# Designing an antibody against a coil containing protein from a Caudoviricetes phage

The target is a coil containing protein from an unclassified member of the Caudoviricetes.

Target sequence: MKRYPATVVDYPKFYYAARRGGGSDIEWIRGQLSRLDRENRAIACEIYEDKYLNLFNQGRYLEAREAANRWLIEFASEYGISKKEMEEVKVSEKTRKRIFEMIERIKSMKPRAKTILELHRESMKGKGRI

Starting antibody Fv, heavy (H:) and light (L:) variable domains, each numbered sequentially from 1: VH: QVQLVQSGAEVKKPGESVKVSCKASGYSFIAYSIHWVRQAPGQGLEWMGWIMPVAGNTQYNEKFKGRVTITADKSTSTAYMELSSLRSEDTAVYYCARSMLGLQYWGQGTTVTVSS VL: DIQMTQSPSSLSASVGDRVTITCKASQNIYEKLAWYQQKPGKAPKLLISSASTLQSGVPSRFSGSGSGTDFTLTISSLQPEDFATYFCQQFYSNPYTFGQGTKVEIK

A model of the two together, with the target as the first chain:
Amino acid sequence: MKRYPATVVDYPKFYYAARRGGGSDIEWIRGQLSRLDRENRAIACEIYEDKYLNLFNQGRYLEAREAANRWLIEFASEYGISKKEMEEVKVSEKTRKRIFEMIERIKSMKPRAKTILELHRESMKGKGRI
Amino acid sequence: QVQLVQSGAEVKKPGESVKVSCKASGYSFIAYSIHWVRQAPGQGLEWMGWIMPVAGNTQYNEKFKGRVTITADKSTSTAYMELSSLRSEDTAVYYCARSMLGLQYWGQGTTVTVSS
Amino acid sequence: DIQMTQSPSSLSASVGDRVTITCKASQNIYEKLAWYQQKPGKAPKLLISSASTLQSGVPSRFSGSGSGTDFTLTISSLQPEDFATYFCQQFYSNPYTFGQGTKVEIK
């Protein structure tokens, strides 16, 4: 098993993903991790990966999924904010995101520098690129 | 079965230090935090701190700031609590406990007596 | 620090009685509360986690309720083995404080 640096960790590197078009546990896992601060997210991902891979490498795929997910919800419930508290945070974040999106919309109505693709297209006759 | 076995009773003088061990078995040591709780004679329970053995990160009750150190040895599945600069009011039973949504499994307790 | 205040500090009850113990937090702790039973000379035993979740092996006569600041442990029909001291503990913020305890005595 190979461990990834904590700086990569917004979610575990190993988790259940269904066959093509079936989805995965990743959105549910991210939901649980969002209840944790950054330090505890990194810890949770490390332990989740260990629990998942231990059973997965033995060919016990359903047990790997169940054990890792059960552990994660308990960990997030103990070391994370409550479900009600998370709803309060989401409302505040939604408001902040709406303001940010409004600002970005206003910025997009102004002339912008040409994209790298636009500049490349203009220089197709061997001119340098950026 | 999950089991936490603590080191034996200690008698200390003021100003000394004590280090209590807590050997865990029957579960994945790295997956659960270990908490330390003490109880003075005839008194209630007092939370001292915890460690997450996977990373060795800790939290401490500020009341004990600078006097308590919690460590873990993953190779022996053993947690340790060291309390320095002992005073008579540190006379208590010291417990380790494994946590997941509460302190589910407790050690048998270690009596520390501080007297001159 | 979050103060956890239990009521009553002690009570006397008979086998078969319904017993209610309350725990009040000095601030909102949501559902992050546990209940413990402790008998003399022994370590505490976890009864209830997350305010209302009964632990495996704990008799169904024990129940917990509440959220926010007001929490209740109920023993529906007191049994001889239930004479003990009961503690609540919050897990919302460091330090994870305990209530002062409620001693349940026979007679």

Structures and rankings alike come from a prediction model's view of the interface, and nothing here was measured in the lab. Residues without a prefix belong to the target. The starting design is the first template, and a variant replaces it only by ranking better.

## 1. H:Y32T

The variant carries a single mutation, H:Y32T in CDR-H1, and it ranks worse than the template. H:Y32 makes only light contact with K51 and W71. With threonine there, the model no longer places the antibody confidently, so the new contacts can't be read. A likely reason is the loss of a large aromatic ring beside W71, which a small threonine can't replace.

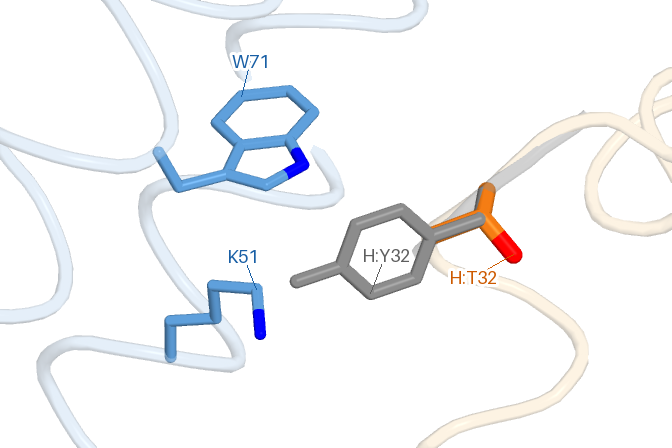
H:Y32T beside target residues K51 and W71, with the old side chain in gray, the new one in orange and the target in blue. These views use one predicted model apiece and draw its polar contacts as dashes; only those that persist from model to model count as bonds in the text.

## 2. H:L101K + L:Y30E

Combining H:L101K in CDR-H3 with L:Y30E in CDR-L1 gives a variant that ranks far worse. In the template, H:L101 lies against E74, S77 and E78, and its backbone hydrogen-bonds to E78. L:Y30 rests on S82, K84 and E85 and hydrogen-bonds to E88. The variant has no reliable pose. Glutamate at L:30 would probably be repelled by E85 and E88, though the two mutations can't be separated here.

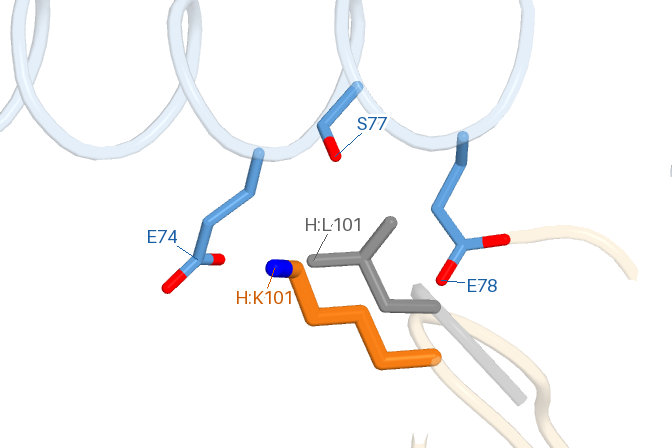
H:L101K with target residues E74, S77 and E78.

## 3. L:E31D

L:E31D, a mutation in CDR-L1, leaves the variant ranking about the same, so the template stands. L:E31 only brushes S82, and the aspartate has no steady contact with the target. Both residues are acidic and differ by a little length, so a small effect at the edge of the interface is unsurprising.

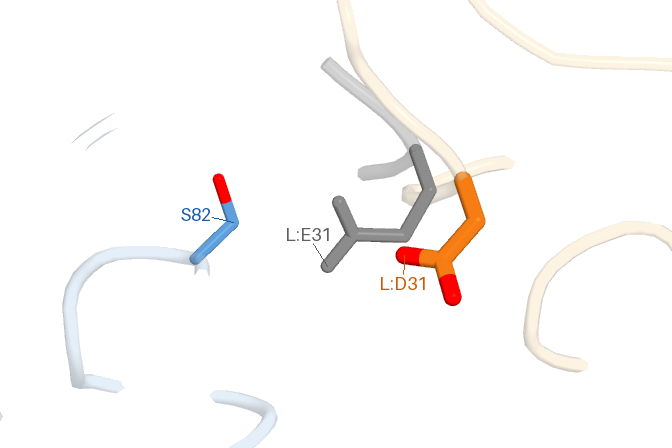
L:E31D near target residue S82.

## 4. H:N57W + H:L101I + L:Y30M + L:K32R

This variant changes four positions at once, H:N57W, H:L101I, L:Y30M and L:K32R, and ranks far worse. Besides the contacts of H:L101 and L:Y30 already described, the template has H:N57 hydrogen-bonded to E39. The side chain of L:K32 hydrogen-bonds to the backbone of S77, E78 and G80 and lies against I81. None of the replacements is placed with confidence. Tryptophan is much bulkier than asparagine and may crowd its site, but no single mutation can be blamed.

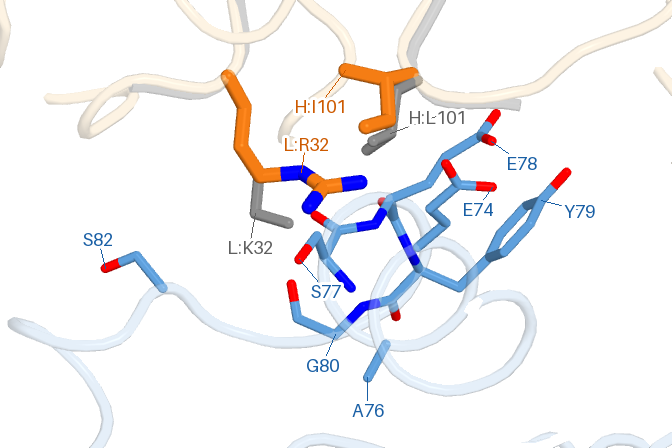
L:K32R and H:L101I, with the variant laid onto the earlier design's pose, near target residues E74, A76, S77, E78, Y79, G80 and S82.

## 5. H:H35L + H:S99Y

With H:H35L in CDR-H1 and H:S99Y in CDR-H3, the variant ranks worse. H:H35 has slight contact with E78 and Y79, while H:S99 hydrogen-bonds to E78. Neither new side chain has a dependable position. Tyrosine is much larger than serine and may not fit the same space, but this pair alone doesn't show which mutation matters.

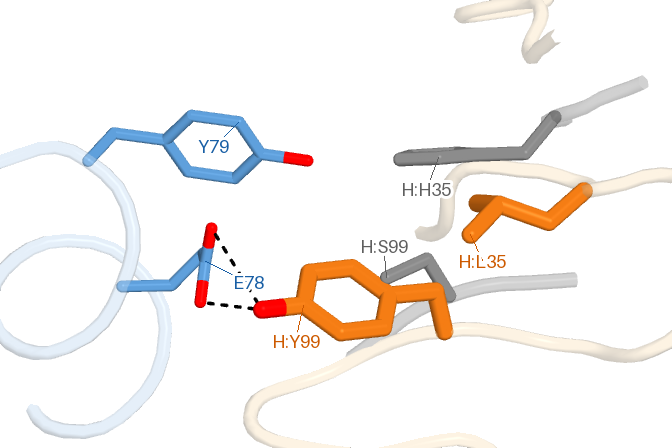
H:S99Y and H:H35L near target residues E78 and Y79.

## 6. H:S99Y

Here H:S99Y is tested alone, and the variant ranks far worse than the template. The mutation is therefore harmful by itself in the prediction. Again the hydrogen bond from H:S99 to E78 has no confidently modelled successor, and the added bulk remains the simplest explanation. Why the variant with H:H35L as well falls less far is not something the contacts explain.

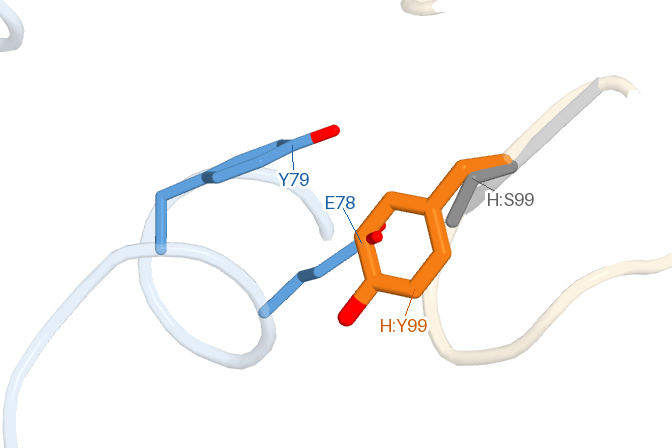
H:S99Y, with the variant laid onto the earlier design's pose, near target residues E78 and Y79.

## 7. H:Y32R + L:Y30F

The pair H:Y32R and L:Y30F ranks far worse. H:Y32 lightly touches K51 and W71, and L:Y30 combines its contacts on S82, K84 and E85 with the hydrogen bond to E88. The variant's pose is too uncertain to compare. Phenylalanine keeps the ring of tyrosine but lacks its hydroxyl, so it can't make that side-chain hydrogen bond. This may contribute, although H:Y32R could be responsible too.

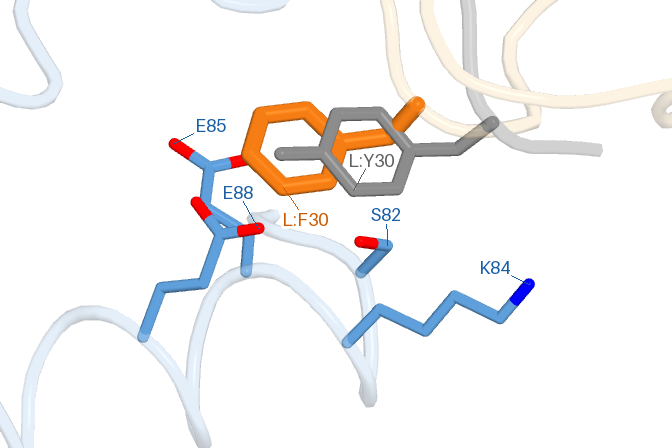
L:Y30F with target residues S82, K84, E85 and E88.

## 8. H:N57V + H:L101Q

H:N57V joins H:L101Q in this variant, which ranks far worse. The template's H:N57 hydrogen-bonds to E39, and H:L101 sits on E74, S77 and E78 with its backbone hydrogen-bonded to E78. The model settles on no clear arrangement for either replacement. Valine's side chain can't hydrogen-bond to E39, which may be part of the cost, but the share of each mutation is unknown.

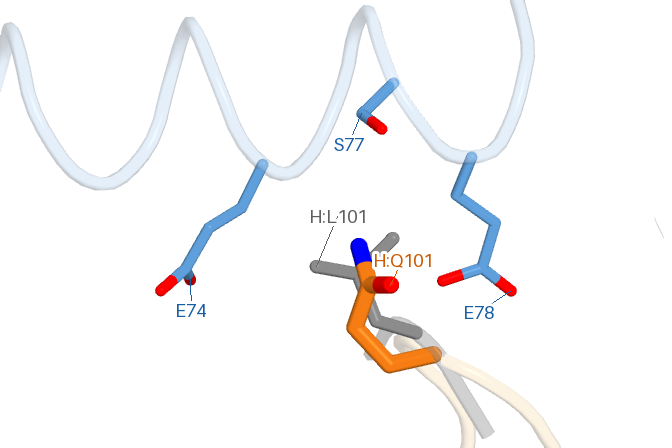
H:L101Q with target residues E74, S77 and E78.

## 9. H:G102D + L:Y30V

This variant pairs H:G102D in CDR-H3 with L:Y30V in CDR-L1 and ranks far worse. H:G102 is barely in contact with E78, whereas L:Y30 is well engaged with S82, K84, E85 and E88. No trustworthy pose emerges. An aspartate near E78 would set two negative charges close together, a plausible penalty, but the loss of L:Y30 is an equally open explanation.

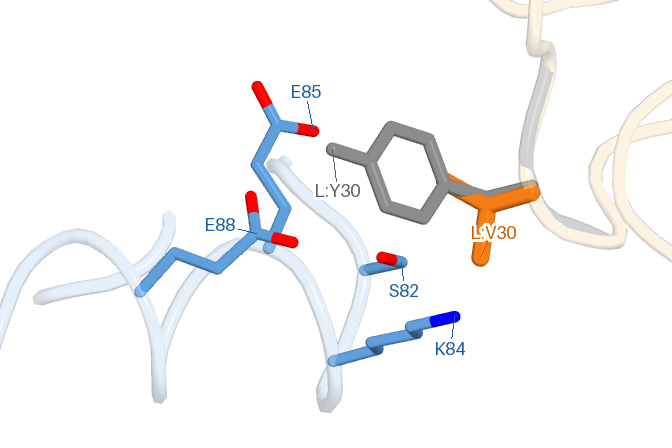
L:Y30V, with the variant laid onto the earlier design's pose, near target residues S82, K84, E85 and E88.

## 10. H:S33A + H:M52F

H:S33A and H:M52F together give a variant that ranks about the same, and neither is carried forward. Alanine loses the hydrogen bond from H:S33 to Y79, keeping only a light touch. Phenylalanine at H:52 retains the contacts of methionine with I43, F75 and Y79 and adds I47. The extra nonpolar contact may offset the lost hydrogen bond.

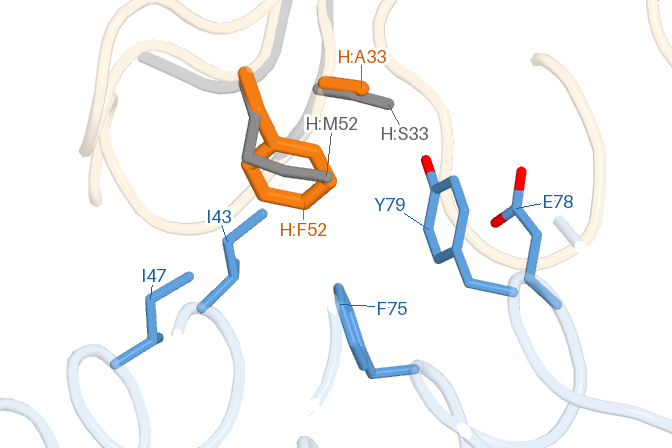
H:M52F and H:S33A with target residues I43, I47, F75, E78 and Y79.

## 11. L:Y96R

A single mutation in CDR-L3, L:Y96R, makes a variant that ranks better and becomes the new template. L:Y96 has no steady contact with the target, while the arginine forms a salt bridge with E78. Elsewhere, H:A55 now rests on Y4, and the backbone hydrogen bond from H:M100 to E78 disappears. The new pairing of opposite charges is the likely source of the gain.

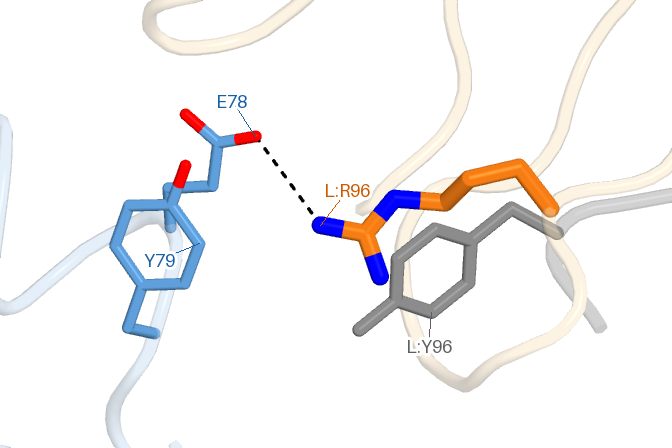
L:Y96R with target residues E78 and Y79.

## 12. H:A55R + L:Y92R

Adding H:A55R and L:Y92R gives a variant that ranks better again, and both are carried forward. H:A55 had a backbone-to-backbone hydrogen bond with K2 and lay against Y4. Arginine instead reaches A42 and I43 and forms a salt bridge with E46. At L:92, tyrosine's hydrogen bond to E85 gives way to a salt bridge, and L:K32 gains contact with S82. Matching arginines to glutamates probably helps, but the two contributions aren't isolated.

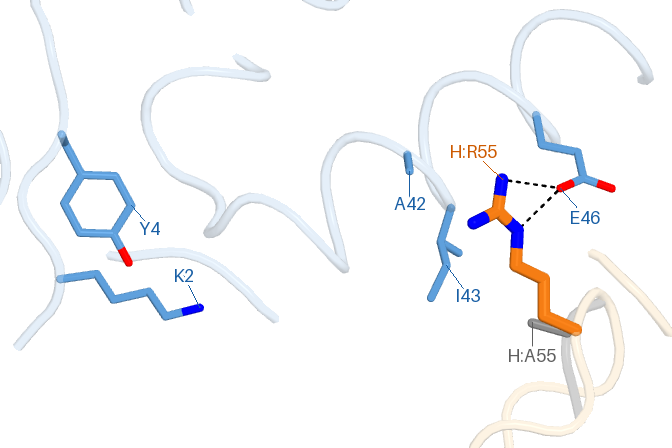
H:A55R with target residues K2, Y4, A42, I43 and E46.

## 13. H:S33A

Tried alone on the new template, H:S33A ranks about the same and is not kept. The hydrogen bond from H:S33 to Y79 shrinks to a slight touch, and H:M52 loses its contact with I43. That hydrogen bond therefore seems to add little to the predicted binding.

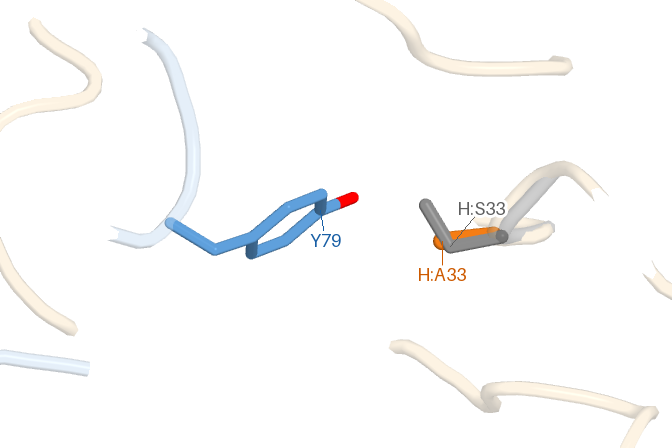
H:S33A beside target residue Y79.

## 14. H:R55H + L:K32N

H:R55H and L:K32N together rank worse, so the template keeps its arginine and lysine. Histidine still touches I43 but loses A42, and a hydrogen bond to E46 replaces the salt bridge. Asparagine at L:32 loses the side-chain hydrogen bonds to the backbone of S77 and G80, though L:E31 gains one to S82. Both replacements are shorter, which may explain the weaker engagement, but either could dominate.

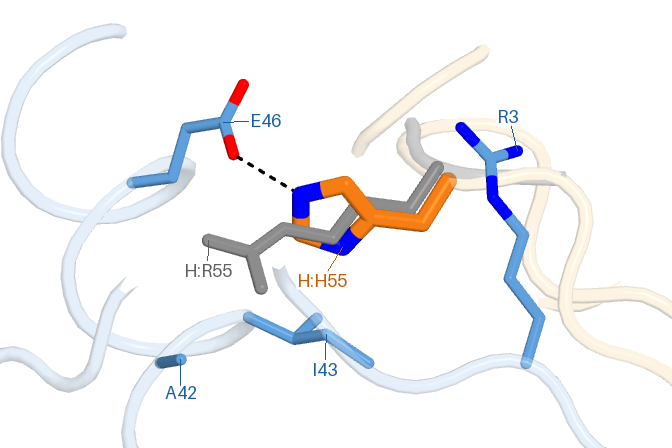
H:R55H with target residues R3, A42, I43 and E46.

## 15. H:I30T + H:H35I + H:W50H + H:L101P

Four heavy-chain mutations, H:I30T, H:H35I, H:W50H and H:L101P, combine in a variant that ranks better and becomes the template. Oddly, the changed residues mostly lose contact. T30 only brushes I47 where isoleucine lay on D50, I35 has no steady contact, H50 touches Y79 less than tryptophan did, and P101 keeps just a trace of E78.

Around them, H:M100 now reaches E78 and the backbone of H:G102 hydrogen-bonds to it, while H:S99 loses its hydrogen bond there. L:K32 also comes near R35, a like charge. These contacts don't clearly explain the improvement, nor which mutations supply it.

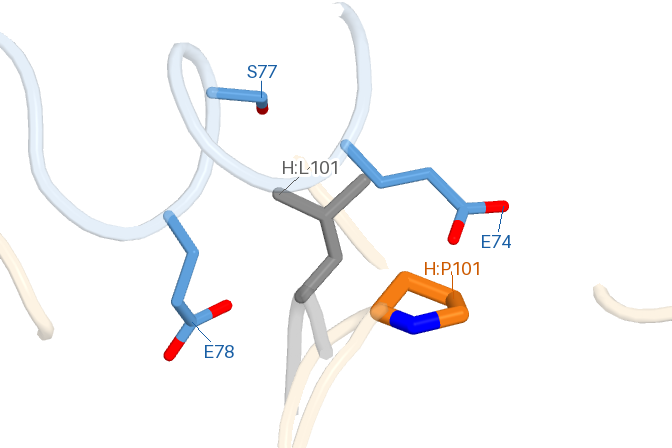
H:L101P with target residues E74, S77 and E78.

## 16. H:A31F

H:A31F in CDR-H1 ranks about the same as the template and is not adopted. The backbone hydrogen bond to W71 survives, and the phenylalanine side chain adds contacts with I47, D50 and K51. Meanwhile H:N57 loses its hydrogen bond to E39. The gain in contact and the loss may roughly cancel.

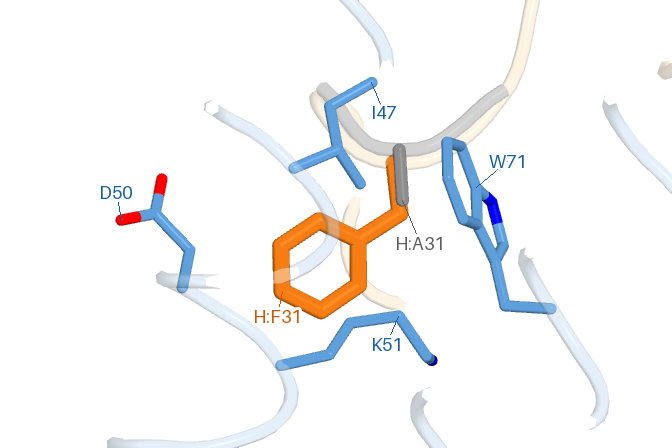
H:A31F with target residues I47, D50, K51 and W71.

## 17. H:T30D + H:Y32N + H:V54E + L:Y30M

The last variant brings together H:T30D, H:Y32N, H:V54E and L:Y30M, and ranks far worse. In the template, H:T30 brushes I47, H:Y32 lies against W71, H:V54 sits on E46 and I47, and L:Y30 touches S82, K84, E85 and E88 while hydrogen-bonding to E88. None of this can be traced in the variant, whose pose is unreliable. Glutamate at H:54 would probably be repelled by E46, but the four effects remain entangled.

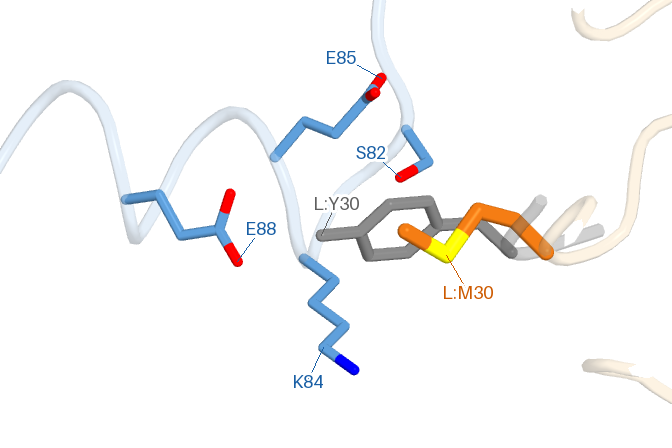
L:Y30M with target residues S82, K84, E85 and E88.

## The final design

The best-ranked design is the template from section 15. It carries L:Y96R, H:A55R, L:Y92R, H:I30T, H:H35I, H:W50H and H:L101P, and ranks far better than the starting design.

Final design, heavy and light variable domains: VH: QVQLVQSGAEVKKPGESVKVSCKASGYSFTAYSIIWVRQAPGQGLEWMGHIMPVRGNTQYNEKFKGRVTITADKSTSTAYMELSSLRSEDTAVYYCARSMPGLQYWGQGTTVTVSS VL: DIQMTQSPSSLSASVGDRVTITCKASQNIYEKLAWYQQKPGKAPKLLISSASTLQSGVPSRFSGSGSGTDFTLTISSLQPEDFATYFCQQFRSNPRTFGQGTKVEIK

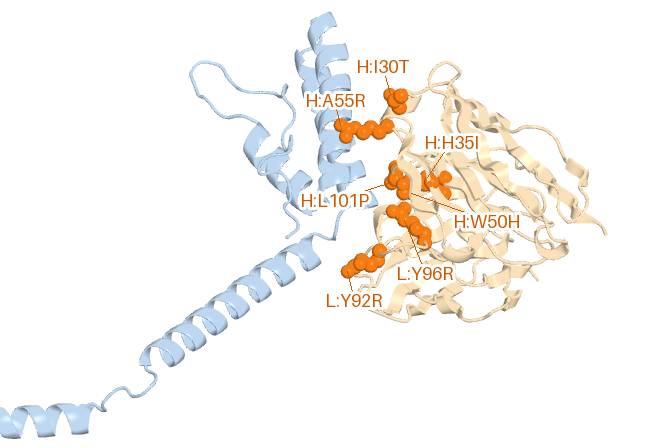
The whole final complex, with the target in pale blue, the binder in pale orange and the side chains that differ from the start as orange spheres.

## What this target wants from a binder

The predictions favor positive charge aimed at the target's glutamates. Arginine at L:96 facing E78 is the clearest case, since it ranks better alone. Arginines at H:55, facing E46, and L:92, facing E85, are favored as a pair. Acidic replacements at H:54, H:102 and L:30 all appear in variants that rank far worse, always with other mutations, so avoiding new negative charge there is sensible but unproven.

Aromatic side chains matter in both CDR1 loops. H:Y32, beside W71, is best kept, as threonine alone ranks worse. Tyrosine at L:30 offers both a ring and a hydroxyl, and every variant replacing it ranks far worse, though never in isolation. Lysine at L:32 also looks worth keeping for its hydrogen bonds to the target's backbone, with the same caveat.

H:M52 and H:V54 supply nonpolar contact around I43 and I47, and phenylalanine at H:52 is tolerated alongside H:S33A. H:S99 should stay small, because tyrosine alone ranks far worse. H:S33, H:A31 and L:E31 are more forgiving of the changes tried.

Two positions call for caution. Variants that change H:N57 rank far worse, yet its hydrogen bond can vanish without altering the rank. At H:101, lysine, isoleucine and glutamine appear only in variants that rank far worse, while proline belongs to a group that ranks better, and none was tested alone.